The target was uroporphyrinogen-III synthase from Geomicrobium sp. JCM 19055.

Target sequence: MIVTRSQGDVEPDPLMRVLHQKGIDAVHIPLVQQRAIHVDVTSIELERYDWIIFTSANAVKYFHDHYKATHFPSSVKVATVGKKTADVAKHYDYPVLINPEQRFTAESLYEELEPRVKKGDRVLIPNSKQSRDLLETKLTGLGARVDVHAFYETIPSTNLTRDQLSMLNNPIYPWCLRVRVR

Starting binder: GEEEEEEDDKEFFKRLRKVVKQLLKLLKDLTPEEREELKEALKEYAMKEFLKFVGDTDDEELYEKYKKEFDKFWEKTMDPEWDEQLKKNRKR

A model of the two together, with the target as the first chain:
Amino acid sequence: MIVTRSQGDVEPDPLMRVLHQKGIDAVHIPLVQQRAIHVDVTSIELERYDWIIFTSANAVKYFHDHYKATHFPSSVKVATVGKKTADVAKHYDYPVLINPEQRFTAESLYEELEPRVKKGDRVLIPNSKQSRDLLETKLTGLGARVDVHAFYETIPSTNLTRDQLSMLNNPIYPWCLRVRVR
Amino acid sequence: GEEEEEEDDKEFFKRLRKVVKQLLKLLKDLTPEEREELKEALKEYAMKEFLKFVGDTDDEELYEKYKKEFDKFWEKTMDPEWDEQLKKNRKR
């Protein structure tokens, strides 16, 4: 049995639908996996920042996993690029001040940030190791001091969790898919 | 950095090729319509995994750029691989 779930959405996975129509009981083991990168939260103190900017929902989730035991400072403003990212940030009670409404791009977010970011403002951008940062140069051009920091990475799947191994007790395809052979 | 990321990209696509081979081996009696449906479903799945792999971004412009990169790769590499595996899996 393969379960693929989008956060907040219930859309059938087209691949799983096709396989199920062919009578294949398959277990999905993703091609990639995400894992946290260790961050010493005592070395990155949130109250030193004026802004935290998120460009993905997973950046919010992994940031939260690192800081969930830390009270979020009221002095820090939060900005997000996309609606999904904003929704996740609000779910964790982060105070999203800026999220573009018409175009979900770093350029649109920058246009809203420009009148609010002051020279000398400190900005944290929690990202993945693979993320391409689109805002650092522009914000530095405003005189901000920008720290881009990796909180997670996406790697090819190499290890199975105990839950994934438990799901493989059923007959399935060897890689991402298994077929029950009778 | 960049060289390490390029090696991870190669590993992603190597694994995708393995999935194609395994899937077609197990579904060898597909009709032409079923083959096309499976190919499109696999492409959608692989694109979603690729987008997580290269950036995991809500930025719409970067997202579309990555989708175009994936489409170019798919046309160049996976379409021929798909056709080759179908030939190997034919009866007779």

Every structure here was computed, and every binding verdict came from those predicted interfaces, with nothing measured.

The first mutant made three replacements in the starting binder, our baseline: L26Y, E34Q and D58H. L26 had rested on target V179, E34 had formed a salt bridge with target K22, and D58 had hydrogen-bonded to target T55 and T85. This variant was predicted to bind far worse. No reliable pose emerged; losing two acidic anchors was a plausible cause.

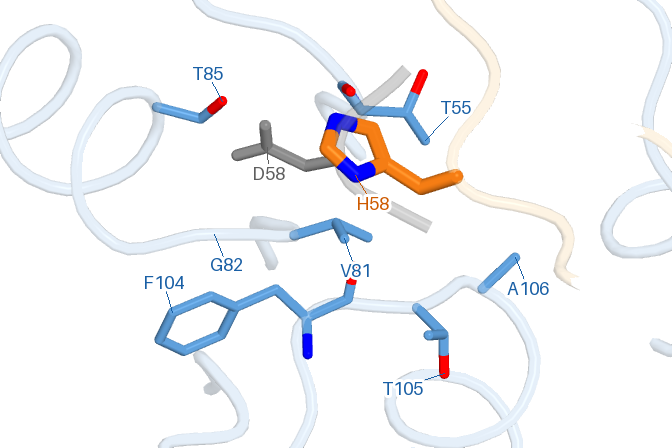
D58H near target T55, G82 and T85, with the old side chain gray, the new one orange and the target blue. These views use one predicted model apiece and draw its polar contacts as dashes; only those that persist from model to model count as bonds in the text.

Next came L16Y, L30I and D56G. The binder's leucines had only grazed target L31 and K22, while D56 had hydrogen-bonded to target S56, N58 and Y152. With these replacements, the predicted hold loosened. Y16 reached target L31 and I30 changed little, but glycine gave up the aspartate's hydrogen bonds, probably the greater cost.

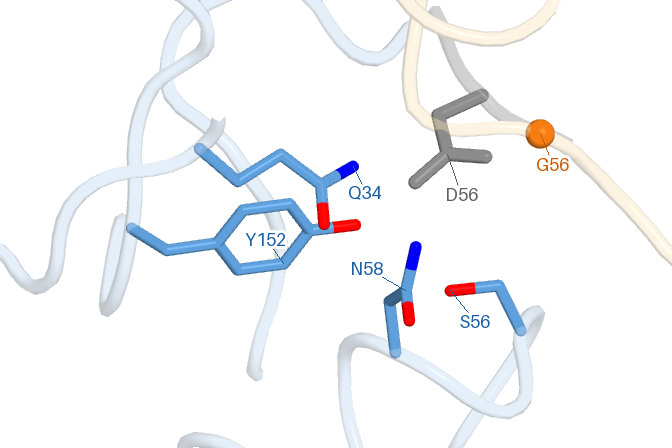
D56G with target Q34, S56, N58 and Y152.

L16H, E34L and D58V revisited the binder's faint contact with target L31, its salt bridge to target K22 and its bonds to target T85. Honestly, this mutant looked like a big step backward in the prediction. Again there was no dependable pose, and again the same two carboxylates were gone.

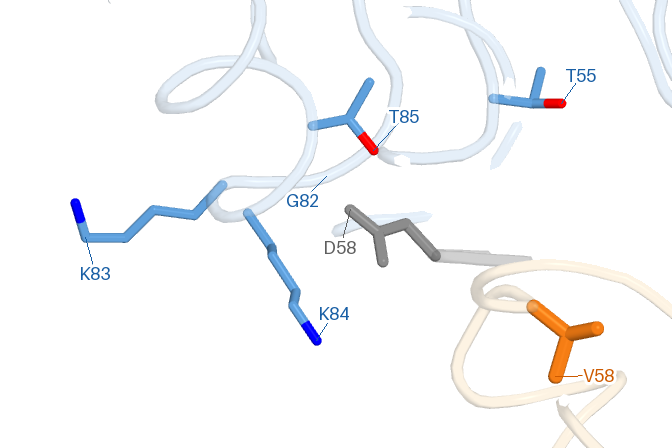
D58V, overlaid on the baseline pose, beside target T55 and G82 through T85.

Then came E11R, F12T and D58N. Binder E11 had lain against target P156, F12 against target L31 and V32, and D58 at target T55 and T85. The predicted effect was a looser hold. R11 and T12 made no lasting contact. N58 kept bonds to target T55 and T85 but lost the one to the T85 backbone, so either site could have been responsible.

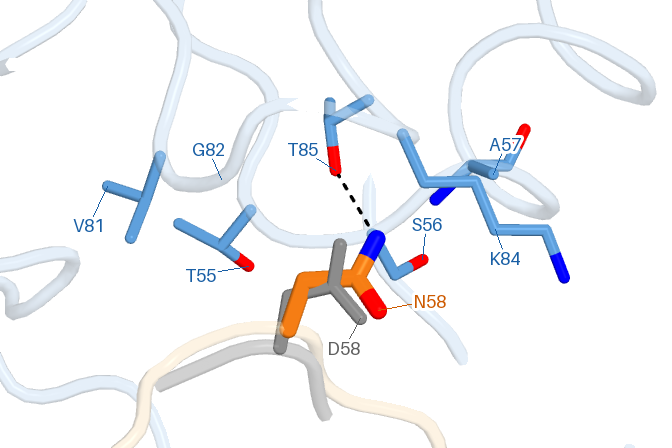
D58N near target T55, G82 and T85.

A41P, K48R and E49R all fell in the binder's second helix. A41 had touched target P14 and L15, K48 had brushed P14, and E49 had bonded to the backbone of target L31 and V32. The computed binding verdict: worsened. R48 gained a salt bridge to target D13 and R49 a bond to target H28, but the backbone bonds vanished. Proline kept alanine's contacts, though it may have strained the helix.

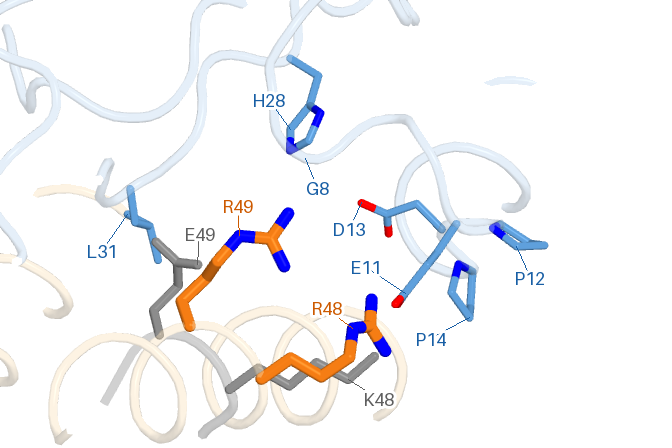
E49R and K48R near target D13, P14, H28 and L31.

The next mutant carried L38I, F53L and G55D. Binder L38 had leaned on target V18, F53 on target V32 and T154 through P156, and the G55 backbone had bonded to target S131. This variant was predicted to bind better, and became the baseline. I38 also reached target L19 and K22, L53 kept all its neighbors but V32, and D55 bonded to target S131 and the R132 backbone. Broader packing and added polar contact could both have helped.

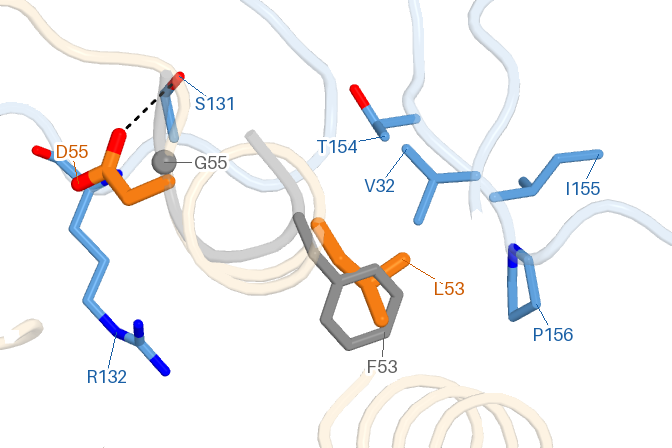
F53L and G55D with target V32, S131, R132 and T154 through P156.

On that baseline came E37N, L53W and D58F. E37 had contacted target V18 and K22, L53 the strand at target T154, and D58 target T55, G82 and T85. With these replacements, the modelled hold loosened sharply. No trustworthy pose remained. Phenylalanine could not make aspartate's side-chain bonds, though the lost K22 salt bridge or the bulky tryptophan might also have mattered.

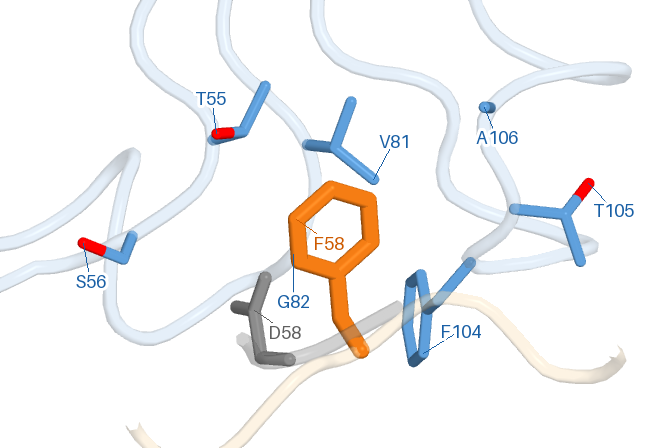
D58F near target T55, G82 and F104.

K21P, A41L and T57S followed. Binder K21 had no regular partner, A41 had touched target L15 and V18, and T57 had bonded to the target T55 backbone. This mutant looked like a step backward in the model. Yet L41 added target P14, and S57 kept its bond. P21 still touched nothing, but a mid-helix proline may have disturbed the binder, whose E4 lost a salt bridge to target K129.

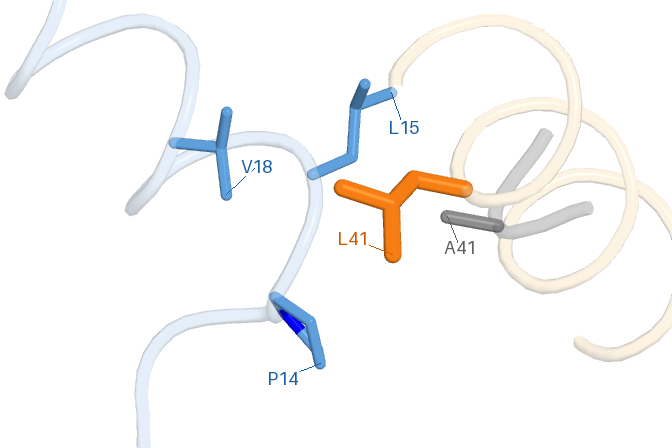
A41L with target P14, L15 and V18.

The next change paired R17F with T57S. Binder R17 had made no consistent contact, and T57 had bonded to target T55. The expected effect was a much looser hold. F17 found no partner, S57 lost the bond, and contacts with target K129, P156 and L31 slipped elsewhere. The local changes hardly explained so large a drop.

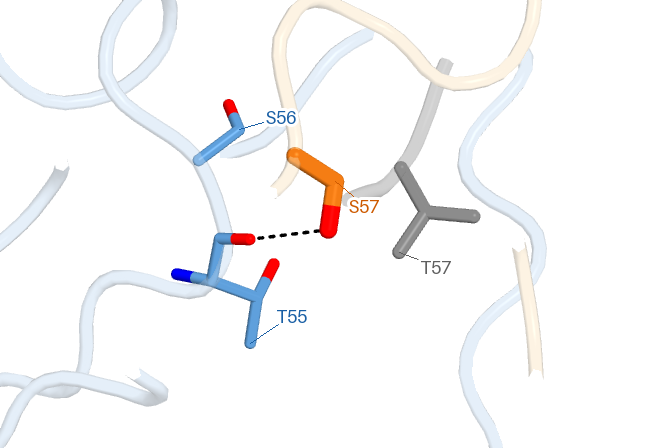
T57S beside target T55 and S56.

Then came K14F, R15Q and D58E. Binder K14 had been free of the target, R15 had contacted target S157 and W175, and D58 had sat at target T55, G82 and T85. The predicted binding verdict: improved, and all three entered the baseline. F14 had no steady partner, and Q15 moved to target T158. E58 bonded to the backbone of target K83, K84 and T85, at the start of a helix. Exposed amides there welcome a carboxylate, so the longer reach plausibly helped, though it was never tested alone.

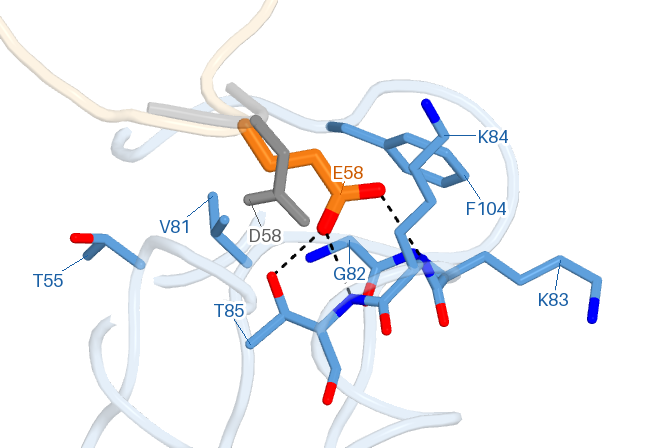
D58E with target T55 and G82 through T85.

E11R, E34L and A41I came next. Binder E11 had lain on target P156 and T158, E34 on target K22, and A41 on target L15 and V18. This variant was predicted to bind far worse. L34 and I41 kept their neighbors, but the pose moved and R11 again lost contact, suggesting that arginine suited this spot poorly.

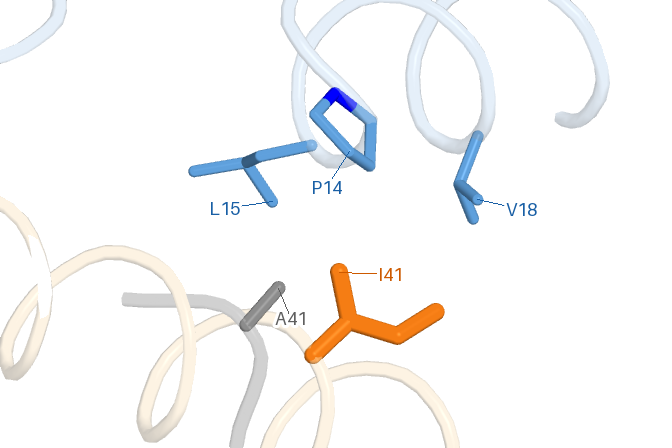
A41I with target P14, L15 and V18.

Another mutant combined E4M, L53Q and D59N. Binder E4 had paired with target K129, L53 had packed against target T154 and I155, and D59 had met target T105 and the A106 backbone. With these replacements, the computed hold weakened greatly. The binder shifted, M4 lost the salt bridge, Q53 only skimmed the strand, and N59 kept T105 but lost the backbone bond. Each loss could have contributed.

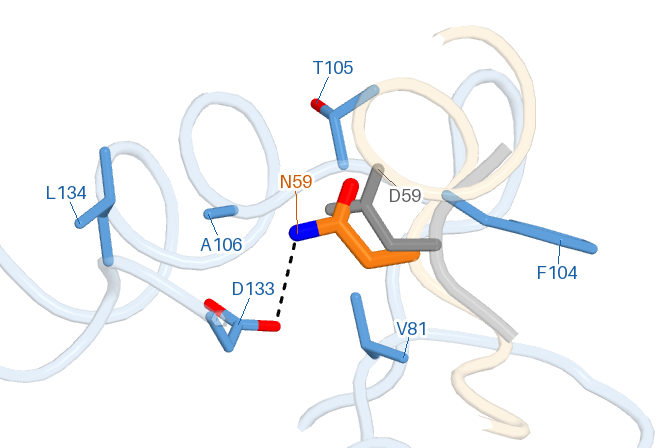
D59N near target F104, T105 and A106.

Then there were L23I, Y45N and D56K. Binder L23 had grazed target L19, Y45 had covered target D13, L15 and L31 and bonded to I29, and D56 had bonded to target Q34, S56, N58 and Y152. Honestly, this looked like a major step backward in the prediction. The pose changed, I23 lost touch, N45 scarcely reached target D13, and K56 turned to target T55 and N127. Losing both the ring and the aspartate's network was the likely cost.

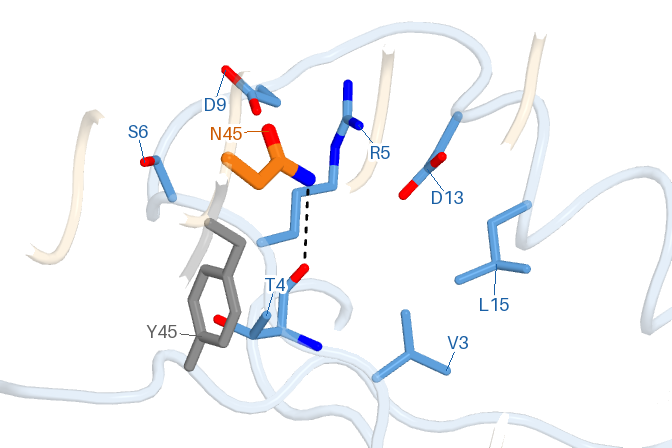
Y45N near target D13 and L15.

R17F and A41L returned, now together. Binder R17 still lacked a partner, and A41 sat on target L15 and V18. The predicted effect was a tighter hold, and both joined the baseline. In a shifted pose, F17 packed against target Y173, L41 added target P14, and binder E5 paired with target R180. Both replacements had appeared in losing mutants, so their value apparently depended on the surrounding sequence.

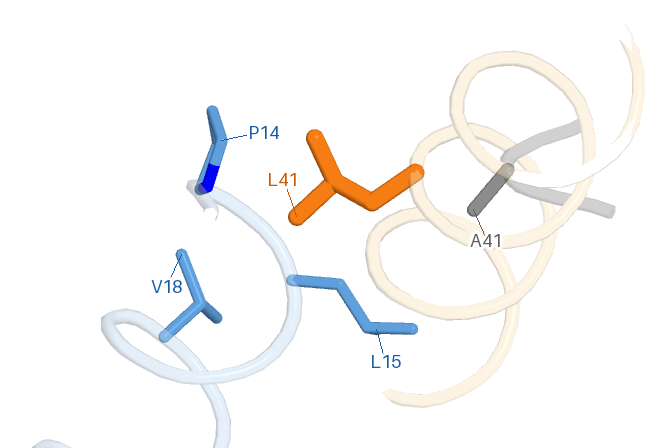
A41L against target P14, L15 and V18.

T57P, D59L and K65W followed. Binder T57 had brushed target T55 and S56, D59 had met target T105 and A106, and K65 had grazed target V181. The computed binding verdict: much worse. No credible pose was found; proline may have distorted the loop while leucine removed a polar anchor.

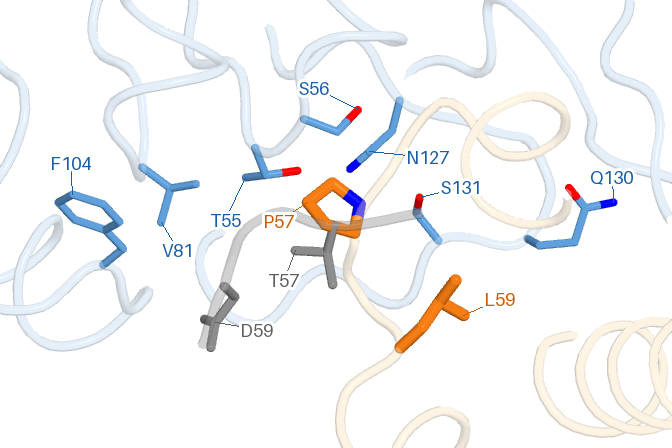
D59L and T57P, overlaid on the baseline pose, near target T55, S56 and F104.

The best design therefore carried K14F, R15Q, R17F, L38I, A41L, F53L, G55D and D58E. It had a confident modelled interface and was predicted to bind far better than the start.

Final binder: GEEEEEEDDKEFFFQLFKVVKQLLKLLKDLTPEEREEIKELLKEYAMKEFLKLVDDTEDEELYEKYKKEFDKFWEKTMDPEWDEQLKKNRKR

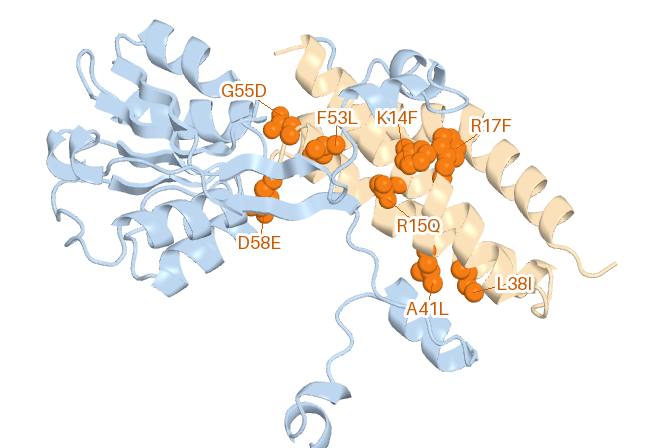
The final complex, with the target pale blue, the binder pale orange and the changed side chains as orange spheres.

So what did the predictions favor against this target? Above all, they favored an acidic binder loop: D55 at target S131, D56 among target Q34, N58 and Y152, E58 at target K83 through T85, and D59 at target A106. They also favored keeping binder E49 on the backbone of target L31 and V32, E11 near target P156 and T158, and acids facing target K22 and K129.

Elsewhere, they favored hydrophobic side chains: binder I38 and L41 on the target helix from P14 to K22, F12 and Y45 around target L31, L53 along target T154 through P156, and, in the final pose, F14 on target L160 and L168 and F17 on target Y173.

They disfavored mutants that removed the loop's carboxylates, swapped interface acids for bases, introduced proline, or put small polar residues at binder positions 12 and 45. Since replacements always came in groups, each of these preferences remained an inference.